# Side-chain replacements in an antibody Fv against a helix-turn-helix protein

The target was a helix-turn-helix protein from Actinomycetes.

Target sequence: MVRLPLTPAQIEAGRRLGTHLRTARGDRDLASVAEAAGISPETLRKIETGRLPSPAFGTVVALSQALDIPLQELADTWRAASLAESA

Starting Fv, numbered sequentially along each chain: VH: EVTLKESGPALVKPTQTLTLTCTFSGFSFTNAGIRIGWIRQPPGKALEWLANISSRDSKNYNPSLKNRLTISKDTSKNQVVLTMTNMDPVDTATYYCARSIEGDIEVWGQGTMVTVSS VL: DIQMTQSPSSLSASVGDRVTITCLASEDIHGELAWYQQKPGKAPKLLIYAADELQSGVPSRFSGSGSGTDYTLTISSLQPEDFATYYCQQSLSSSLTFGGGTKVEIK

Backbone model:
């Protein structure tokens, strides 16, 4: 089974999600937030910079909890880029 | 152009408090991940990080010097100020103001030499 | 504090040589490592961030690698302007720490 590449809209959605997460992390250190989310600091940095634009849903849920962001806000951020494309 | 300029005394007597001011320009001090801080270098020796501050007034200090350091900012003047108490001759160094993004120090001031002697 | 041990403390090399400098962290720093170049009388200059990302304006003969606790700066073909002191620095911790430096001298 061949894995389809991400579309430009999905890549942009990932960048918006990463920026939202980075802003929410604020002045908290990378390692502490990554530990709270159950991921490596390397993975969190990739998510924040958009190098990993479509993280697993469980990771998004864990980051929502670690950063005290309503999960729906993260979904809306990601979906806004997708909605812009579908329009 | 991003610039950082250190100002303060070139000579301080032992036990006195050093106050250094960094005046910055050419960028907005608002983004997450940006910090302004201080690094020193004794003559012929390695770099030593001292402190930094974020636009949200979050402060970090070198743990070995924490009791002697205070960092603050005045955003209306585009200034960051470091005070270091109880100066000793071993504190003689060039002091640099620096801007970091995610802990990576991409812009350095020219540095100011501070000598601590009687 | 995360301690950074840099080696060698100095080295001599000729123009055109491949030079490698190592930096060991006292614990895993997850690639949060930068490299700086400092020439006498000057402020340091950022070369590499995030272990392997080249800073804008830095020549491609500079490269970084490594993971975990072990990191390396490589100059693929040393040029006359590369004789300087090099420092590594970790940024995983909010308490930033530098290596002791490596002085690269002309042979």
């Amino acid at each position: 089974m061949v894995r389809l590449p991400l579309t430009p809209a999905q890549i942009e959605a990932g960048r918006r999600l990463g920026t939202h997460l980075r802003t929410a992390r604020g002045d908290r250190d990378l390692a502490s937030v990554a530990e709270a989310a159950g991921i490596s600091p390397e993975t969190l940095r990739k998510i924040e910079t958009g190098r990993l634009p479509s993280p697993a849903f469980g990771t998004v849920v864990a980051l929502s909890q670690a950063l005290d962001i309503p999960l729906q806000e993260l979904a809306d951020t990601w979906r806004a880029a997708s909605l812009a494309e579908s329009a | 152009e991003v610039t950082l300029k250190e100002s303060g005394p070139a000579l301080v007597k032992p036990t006195q408090t050093l106050t250094l001011t960094c005046t910055f320009s050419g960028f907005s001090f608002t983004n997450a991940g940006i910090r302004i801080g201080w690094i020193r270098q004794p003559p012929g020796k390695a770099l030593e990080w001292l402190a930094n501050i974020s636009s949200r007034d979050s402060k970090n200090y070198n743990p070995s010097l924490k009791n002697r350091l205070t960092i603050s900012k005045d955003t209306s003047k585009n200034q960051v100020v470091l005070t270091m108490t109880n100066m000793d001759p071993v504190d003689t160094a060039t002091y640099y103001c620096a801007r970091s993004i995610e802990g990576d120090i991409e812009v350095w001031g020219q540095g100011t030499m501070v000598t601590v002697s009687s | 504090d995360i301690q950074m041990t840099q080696s060698p403390s100095s080295l001599s090399a000729s123009v055109g040589d491949r030079v490698t400098i190592t930096c060991l962290a006292s614990e895993d720093i997850h690639g949060e490592l930068a490299w700086y170049q400092q020439k006498p009388g000057k402020a340091p200059k950022l070369l590499i961030y995030a272990a392997d990302e080249l800073q804008s304006g830095v020549p491609s003969r500079f490269s970084g690698s490594g993971s975990g606790t072990d990191y390396t700066l490589t100059i693929s073909s040393l040029q006359p302007e590369d004789f300087a002191t090099y420092y590594c620095q970790q940024s995983l911790s909010s308490s930033l720490t530098f290596g002791g430096g490596t002085k690269v001298e002309i042979k």

Every structure and binding verdict here came from calculation, not experiment.

## Round 1

Heavy-chain G33H+R35Y+S54G replaced a glycine that grazed target Arg22 and two partners of target Asp27: the salt-bridging Arg35 and hydrogen-bonding Ser54. Predicted affinity was far lower than for the starting design, which remained the baseline. No reliable pose emerged, but stripping two polar partners from one carboxylate was a plausible cost.

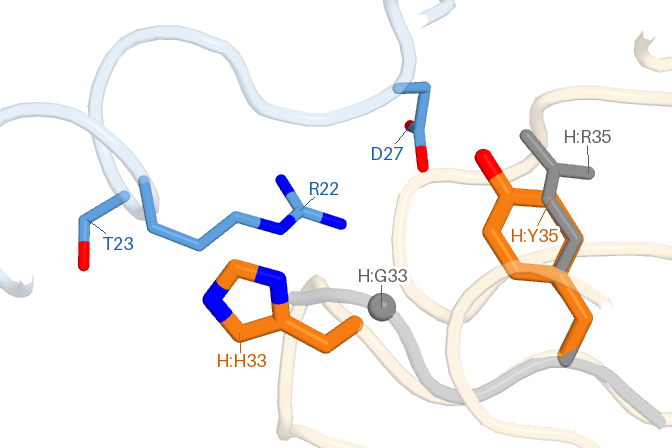
Heavy-chain G33H+R35Y overlaid on the baseline pose near target Arg22, Thr23 and Asp27, with old side chains gray, new ones orange and target residues blue. Each close-up shows one of several predicted models, with close polar atoms joined by dashes; the text follows the consensus of the predictions, so the two can differ.

## Round 2

In heavy-chain R35G+S55H+E102D, Ser55 had no steady contact, whereas Arg35 paired with target Asp27 and Glu102 with target Arg22, Arg25 and Arg45. Computed binding went down. The new contacts were uncertain, although deleting the arginine side chain may have left Asp27 poorly supported.

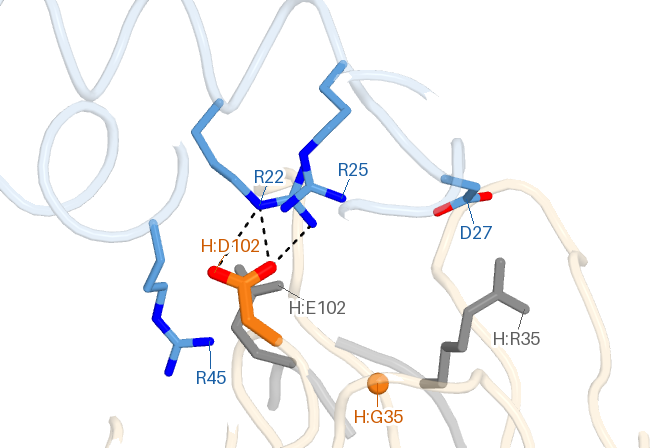
Heavy-chain R35G+E102D with target Arg22, Arg25, Asp27 and Arg45.

## Round 3

Heavy-chain R35Y+E102R altered the same two salt-bridging residues. The calculation strongly disfavored the pair and gave no dependable pose. Reversing the charge in CDR-H3 probably set the new arginine against three on the target.

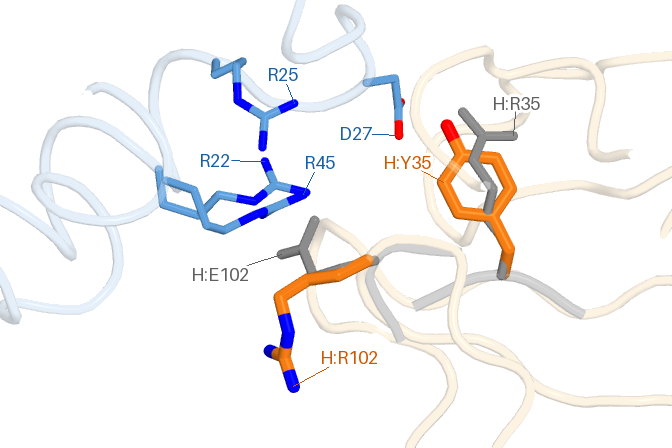
Heavy-chain R35Y+E102R overlaid on the baseline pose, with target Arg22, Arg25, Asp27 and Arg45.

## Round 4

Heavy-chain G33V+S58D changed the glycine beside target Arg22 and a serine resting against target Asp27. Predicted affinity was much lower, and the complex was poorly defined. The added aspartate may have repelled Asp27, and valine, which branches close to the backbone, may have fitted badly.

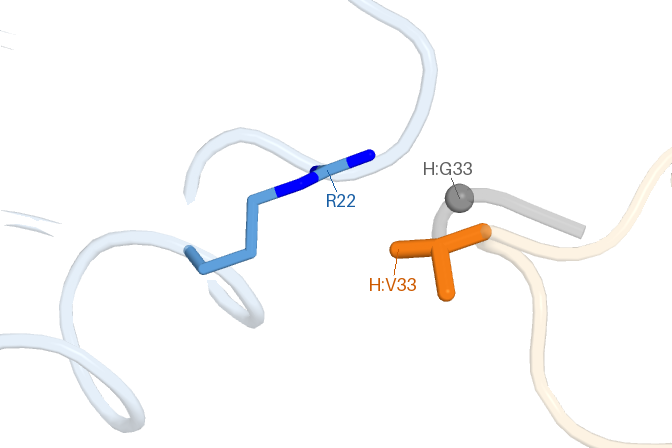
Heavy-chain G33V overlaid on the baseline pose beside target Arg22.

## Round 5

Light-chain E32L+Q55E replaced Glu32, which lay against target Leu30 and formed a salt bridge with target Arg45, and Gln55, which had no lasting contact. Computed binding went down, leaving no trustworthy pose. Leucine could offer a nonpolar surface but presumably could not make up for the missing charge.

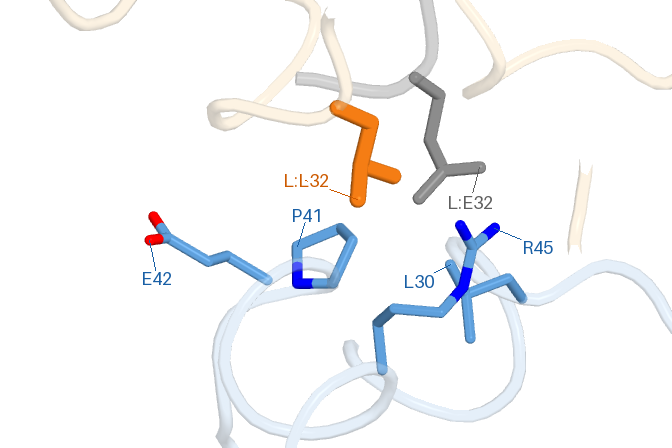
Light-chain E32L with target Leu30, Pro41, Glu42 and Arg45.

## Round 6

Heavy-chain R35K+S58K changed two neighbors of target Asp27, while light-chain E32L replaced a partner of target Leu30 and Arg45. The variant was disfavored by the calculation. Its geometry was unresolved, but losing the light-chain carboxylate was again a possible cause.

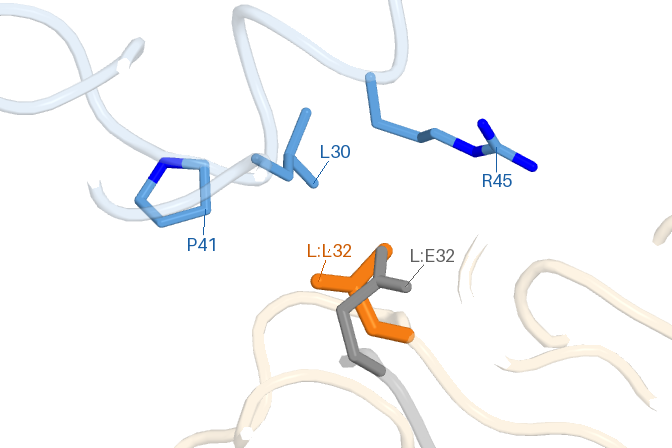
Light-chain E32L with target Leu30, Pro41 and Arg45.

## Round 7

Heavy-chain R35E+E102D altered the partners of target Asp27 and the three target arginines, and light-chain L92W enlarged a leucine that brushed target Asp29, Ala31 and Pro41. Predicted affinity was far lower. With no credible pose, repulsion between heavy-chain Glu35 and target Asp27 could only be suspected.

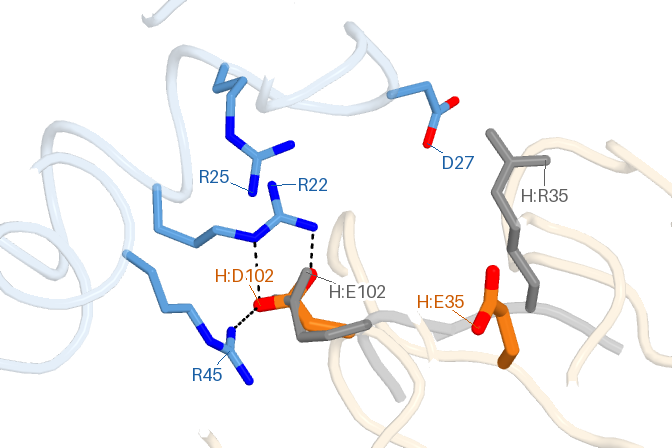
Heavy-chain R35E+E102D with target Arg22, Arg25, Asp27 and Arg45.

## Round 8

Heavy-chain S54R replaced a hydrogen-bond partner of target Asp27, and light-chain E32R a salt-bridge partner of target Arg45. Computed binding went down. The Fv could not be placed reliably, though light-chain Arg32 would be expected to repel target Arg45.

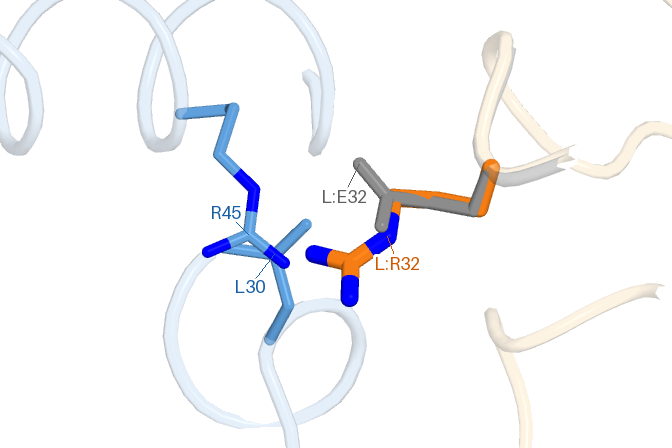
Light-chain E32R overlaid on the baseline pose, with target Leu30 and Arg45.

## Round 9

Heavy-chain S58K+E102D, at positions facing target Asp27 and the arginine cluster, accompanied light-chain E32F, at the contact with target Leu30 and Arg45. The calculation disfavored the combination and left its contacts unsettled. Phenylalanine's inability to form a salt bridge may have contributed.

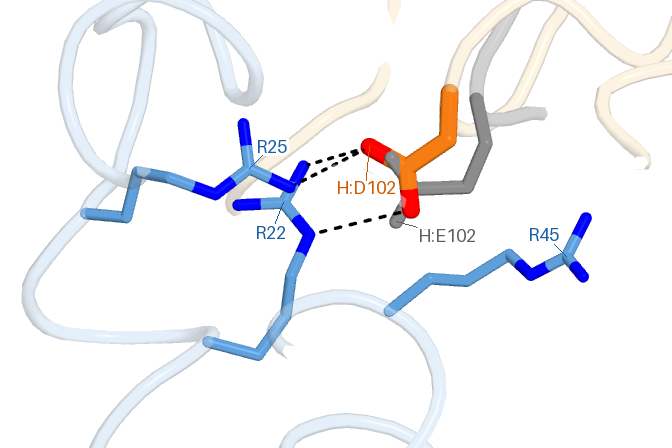
Heavy-chain E102D with target Arg22, Arg25 and Arg45.

## Round 10

Heavy-chain S58K+E102D again replaced the serine against target Asp27 and the glutamate among the target arginines. This time it came with light-chain G31A, at a glycine without steady target contact. Predicted affinity was higher, and all three replacements entered the baseline.

Heavy-chain Lys58 lay against target Asp27 and hydrogen-bonded to its backbone. Heavy-chain Asp102 kept all three salt bridges despite sitting near the like charge of target Glu48, and light-chain Ala31 just reached target Glu42. Elsewhere, heavy-chain Ala32 met target Gly26, while target Arg45 gained a salt bridge from heavy-chain Asp104 and packing from light-chain Ala50. Heavy-chain Arg35 lost its salt bridge to target Asp27.

The broader contact probably outweighed that loss. Only light-chain positions 31 and 32 differed from round 9, so keeping Glu32, adding Ala31, or both accounted for the contrast.

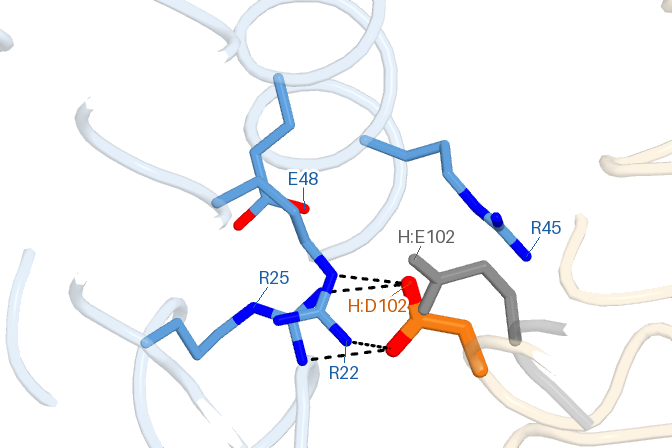
Heavy-chain E102D with target Arg22, Arg25, Arg45 and Glu48.

## Round 11

Heavy-chain G33Q added a side chain where glycine skimmed target Arg22 and Gly26, and light-chain A50T enlarged a residue touching target Arg45. Computed binding went up sharply, and both replacements were carried forward.

Heavy-chain Gln33 now packed against target Arg22, while light-chain Thr50 stayed on target Arg45. Heavy-chain Arg56 settled against target Asp27, and heavy-chain Lys58 gained a salt bridge to target Asp29. Light-chain Asp28 no longer sat near the like charge of target Glu42. However, light-chain His30 lost its hydrogen bond to that glutamate, and heavy-chain Asp104 lost its bridge to target Arg45.

Glutamine, flexible and unbranched near the backbone, may have filled space that suited histidine and valine less well. Its contribution could not be separated from the threonine's.

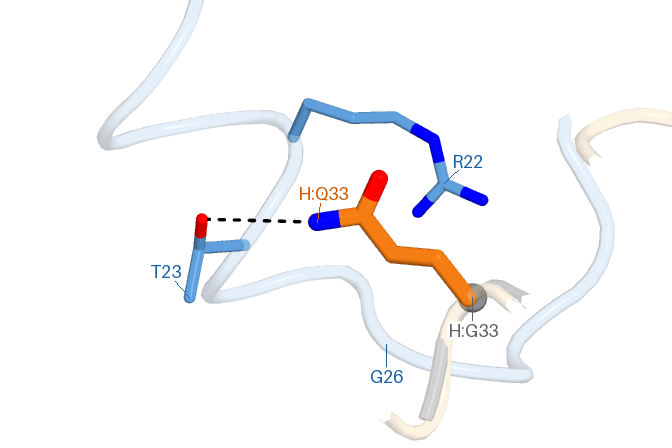
Heavy-chain G33Q with target Arg22, Thr23 and Gly26.

## Round 12

Heavy-chain R56W replaced the arginine against target Asp27, and light-chain D52Q an aspartate that now paired with target Arg51. Relative to the new baseline, predicted affinity was far lower. No clear pose resulted, perhaps because each replacement removed a charge complementary to the nearby target surface.

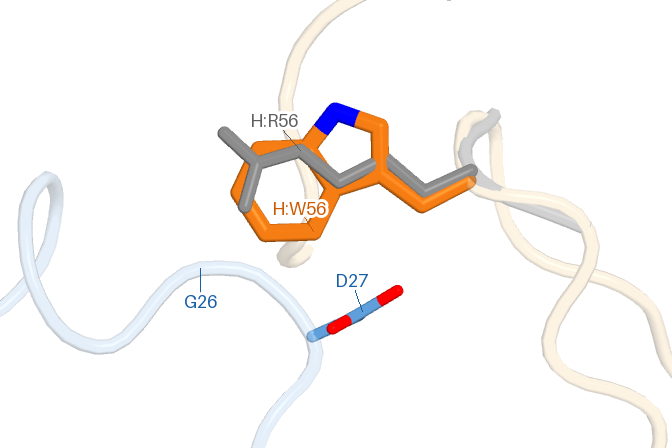
Heavy-chain R56W overlaid on the baseline pose, with target Gly26 and Asp27.

## Round 13

Heavy-chain S54N+K58Y changed two residues hydrogen-bonded to target Asp27, with the lysine also bridging to target Asp29. The pair was heavily disfavored by the calculation, and its contacts were indeterminate. Tyrosine could not preserve the salt bridge, and asparagine may have crowded the serine's site.

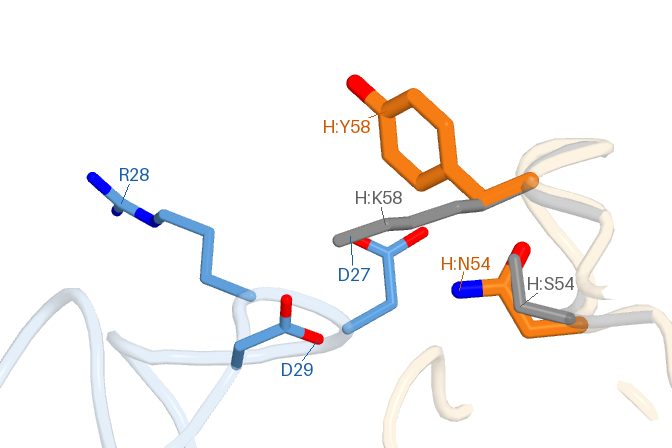
Heavy-chain S54N+K58Y overlaid on the baseline pose, with target Asp27, Arg28 and Asp29.

## Round 14

Heavy-chain D102N neutralized the partner of the three target arginines, while light-chain L92V shortened a residue resting on target Pro41. Computed binding went down steeply, without a dependable pose. Asparagine resembles aspartate in shape, so lost charge was a likely cause, though reduced packing may also have mattered.

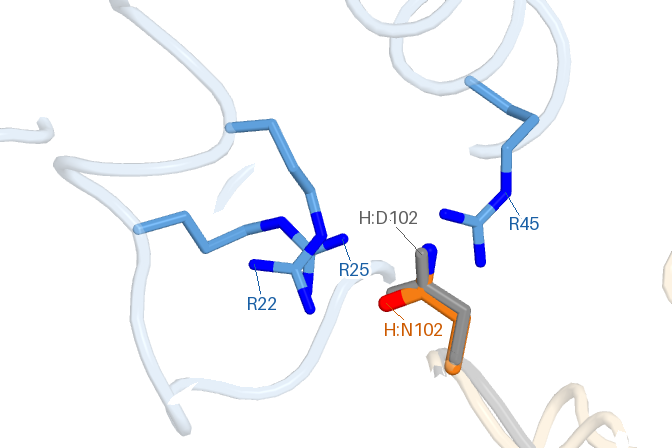
Heavy-chain D102N overlaid on the baseline pose, with target Arg22, Arg25 and Arg45.

## Round 15

Heavy-chain R35Y replaced an arginine now hydrogen-bonded to the backbone of target Asp27, and light-chain E32D shortened the glutamate touching target Leu30 and Arg45. Predicted affinity was much lower. The arrangement was uncertain, but tyrosine may have missed the backbone and aspartate may have lacked reach.

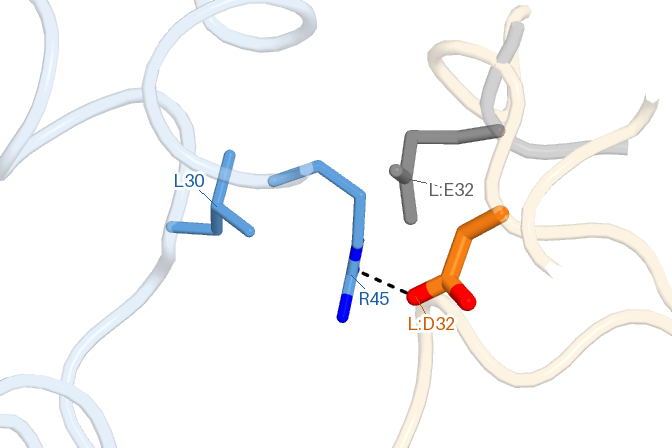
Light-chain E32D with target Leu30 and Arg45.

## Round 16

Heavy-chain D102S and light-chain E32D+D52I altered three carboxylates that together engaged target Arg22, Arg25, Arg45 and Arg51. The calculation strongly disfavored them and produced no convincing complex. Removing two negative charges probably left this basic surface short of partners.

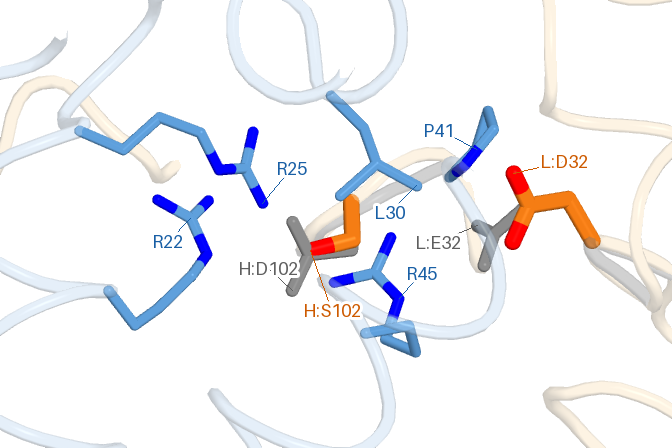
Heavy-chain D102S and light-chain E32D overlaid on the baseline pose, with target Arg22, Arg25, Leu30, Pro41 and Arg45.

## Round 17

Heavy-chain S54R replaced the serine bonded to target Asp27, and light-chain E53W a glutamate paired with target Arg51. Computed binding went far down. In the absence of a reliable pose, crowding at the first site and a lost salt bridge at the second were both plausible.

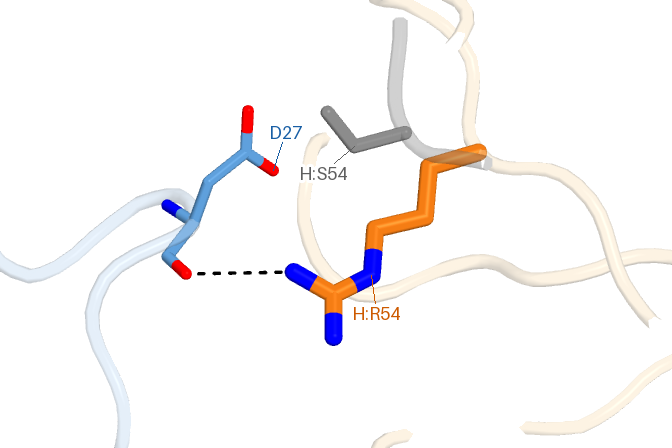
Heavy-chain S54R with target Asp27.

## Round 18

Light-chain A31G+E32D trimmed the alanine now packed against target Glu42 and the glutamate contacting target Leu30 and Arg45. Predicted affinity was far lower.

Light-chain Gly31 made no steady contact, and Asp32 beside it kept the bridge to target Arg45 but lost target Leu30. Heavy-chain Asp102 also parted from target Arg45, and light-chain Asp52 lost its bridge to target Arg51. Preserving charge was apparently insufficient, since two small truncations seemed to disturb the surrounding network.

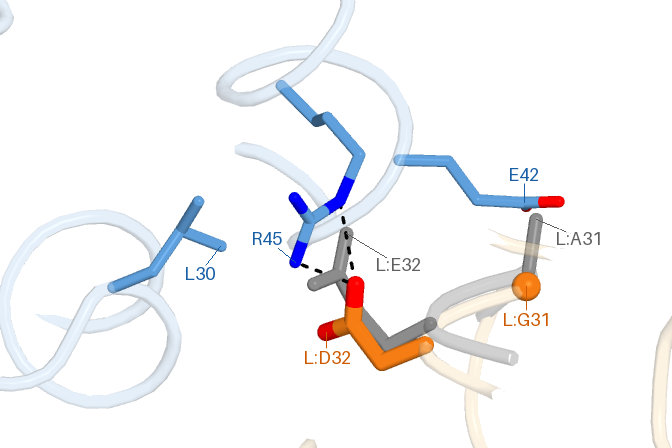
Light-chain A31G+E32D with target Leu30, Glu42 and Arg45.

## The final design and the target's preferences

The best design came from round 11 and carried heavy-chain G33Q+S58K+E102D and light-chain G31A+A50T. Its interface was confidently modelled, and its predicted affinity was far higher than that of the starting Fv.

Final sequence: VH: EVTLKESGPALVKPTQTLTLTCTFSGFSFTNAQIRIGWIRQPPGKALEWLANISSRDKKNYNPSLKNRLTISKDTSKNQVVLTMTNMDPVDTATYYCARSIDGDIEVWGQGTMVTVSS VL: DIQMTQSPSSLSASVGDRVTITCLASEDIHAELAWYQQKPGKAPKLLIYTADELQSGVPSRFSGSGSGTDYTLTISSLQPEDFATYYCQQSLSSSLTFGGGTKVEIK

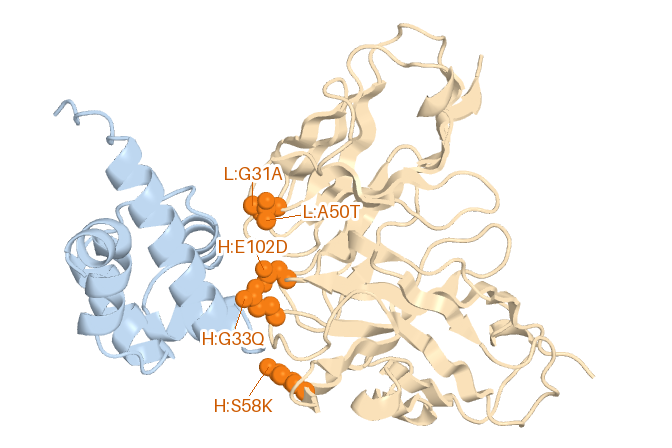
The final complex, with the target pale blue, the binder pale orange and side chains differing from the start as orange spheres.

The predictions favored carboxylates facing the target's arginines: heavy-chain Asp102 for target Arg22, Arg25 and Arg45, light-chain Glu32 for target Arg45, and light-chain Asp52 and Glu53 for target Arg51. At the target's acidic loop, around Asp27 and Asp29, they favored basic and hydrogen-bonding side chains, supplied by heavy-chain Arg35, Arg56, Lys58 and the small Ser54.

Modest packing completed the preferred interface, with heavy-chain Gln33 on target Arg22 and light-chain Ala31, Thr50 and Leu92 on target Glu42, Arg45 and Pro41, respectively.

Because replacements always came in groups, these preferences remained inferences. The calculation disfavored variants that removed or reversed the complementary charges, replaced heavy-chain Arg35 or Ser54, or shortened light-chain Glu32, even with its charge intact.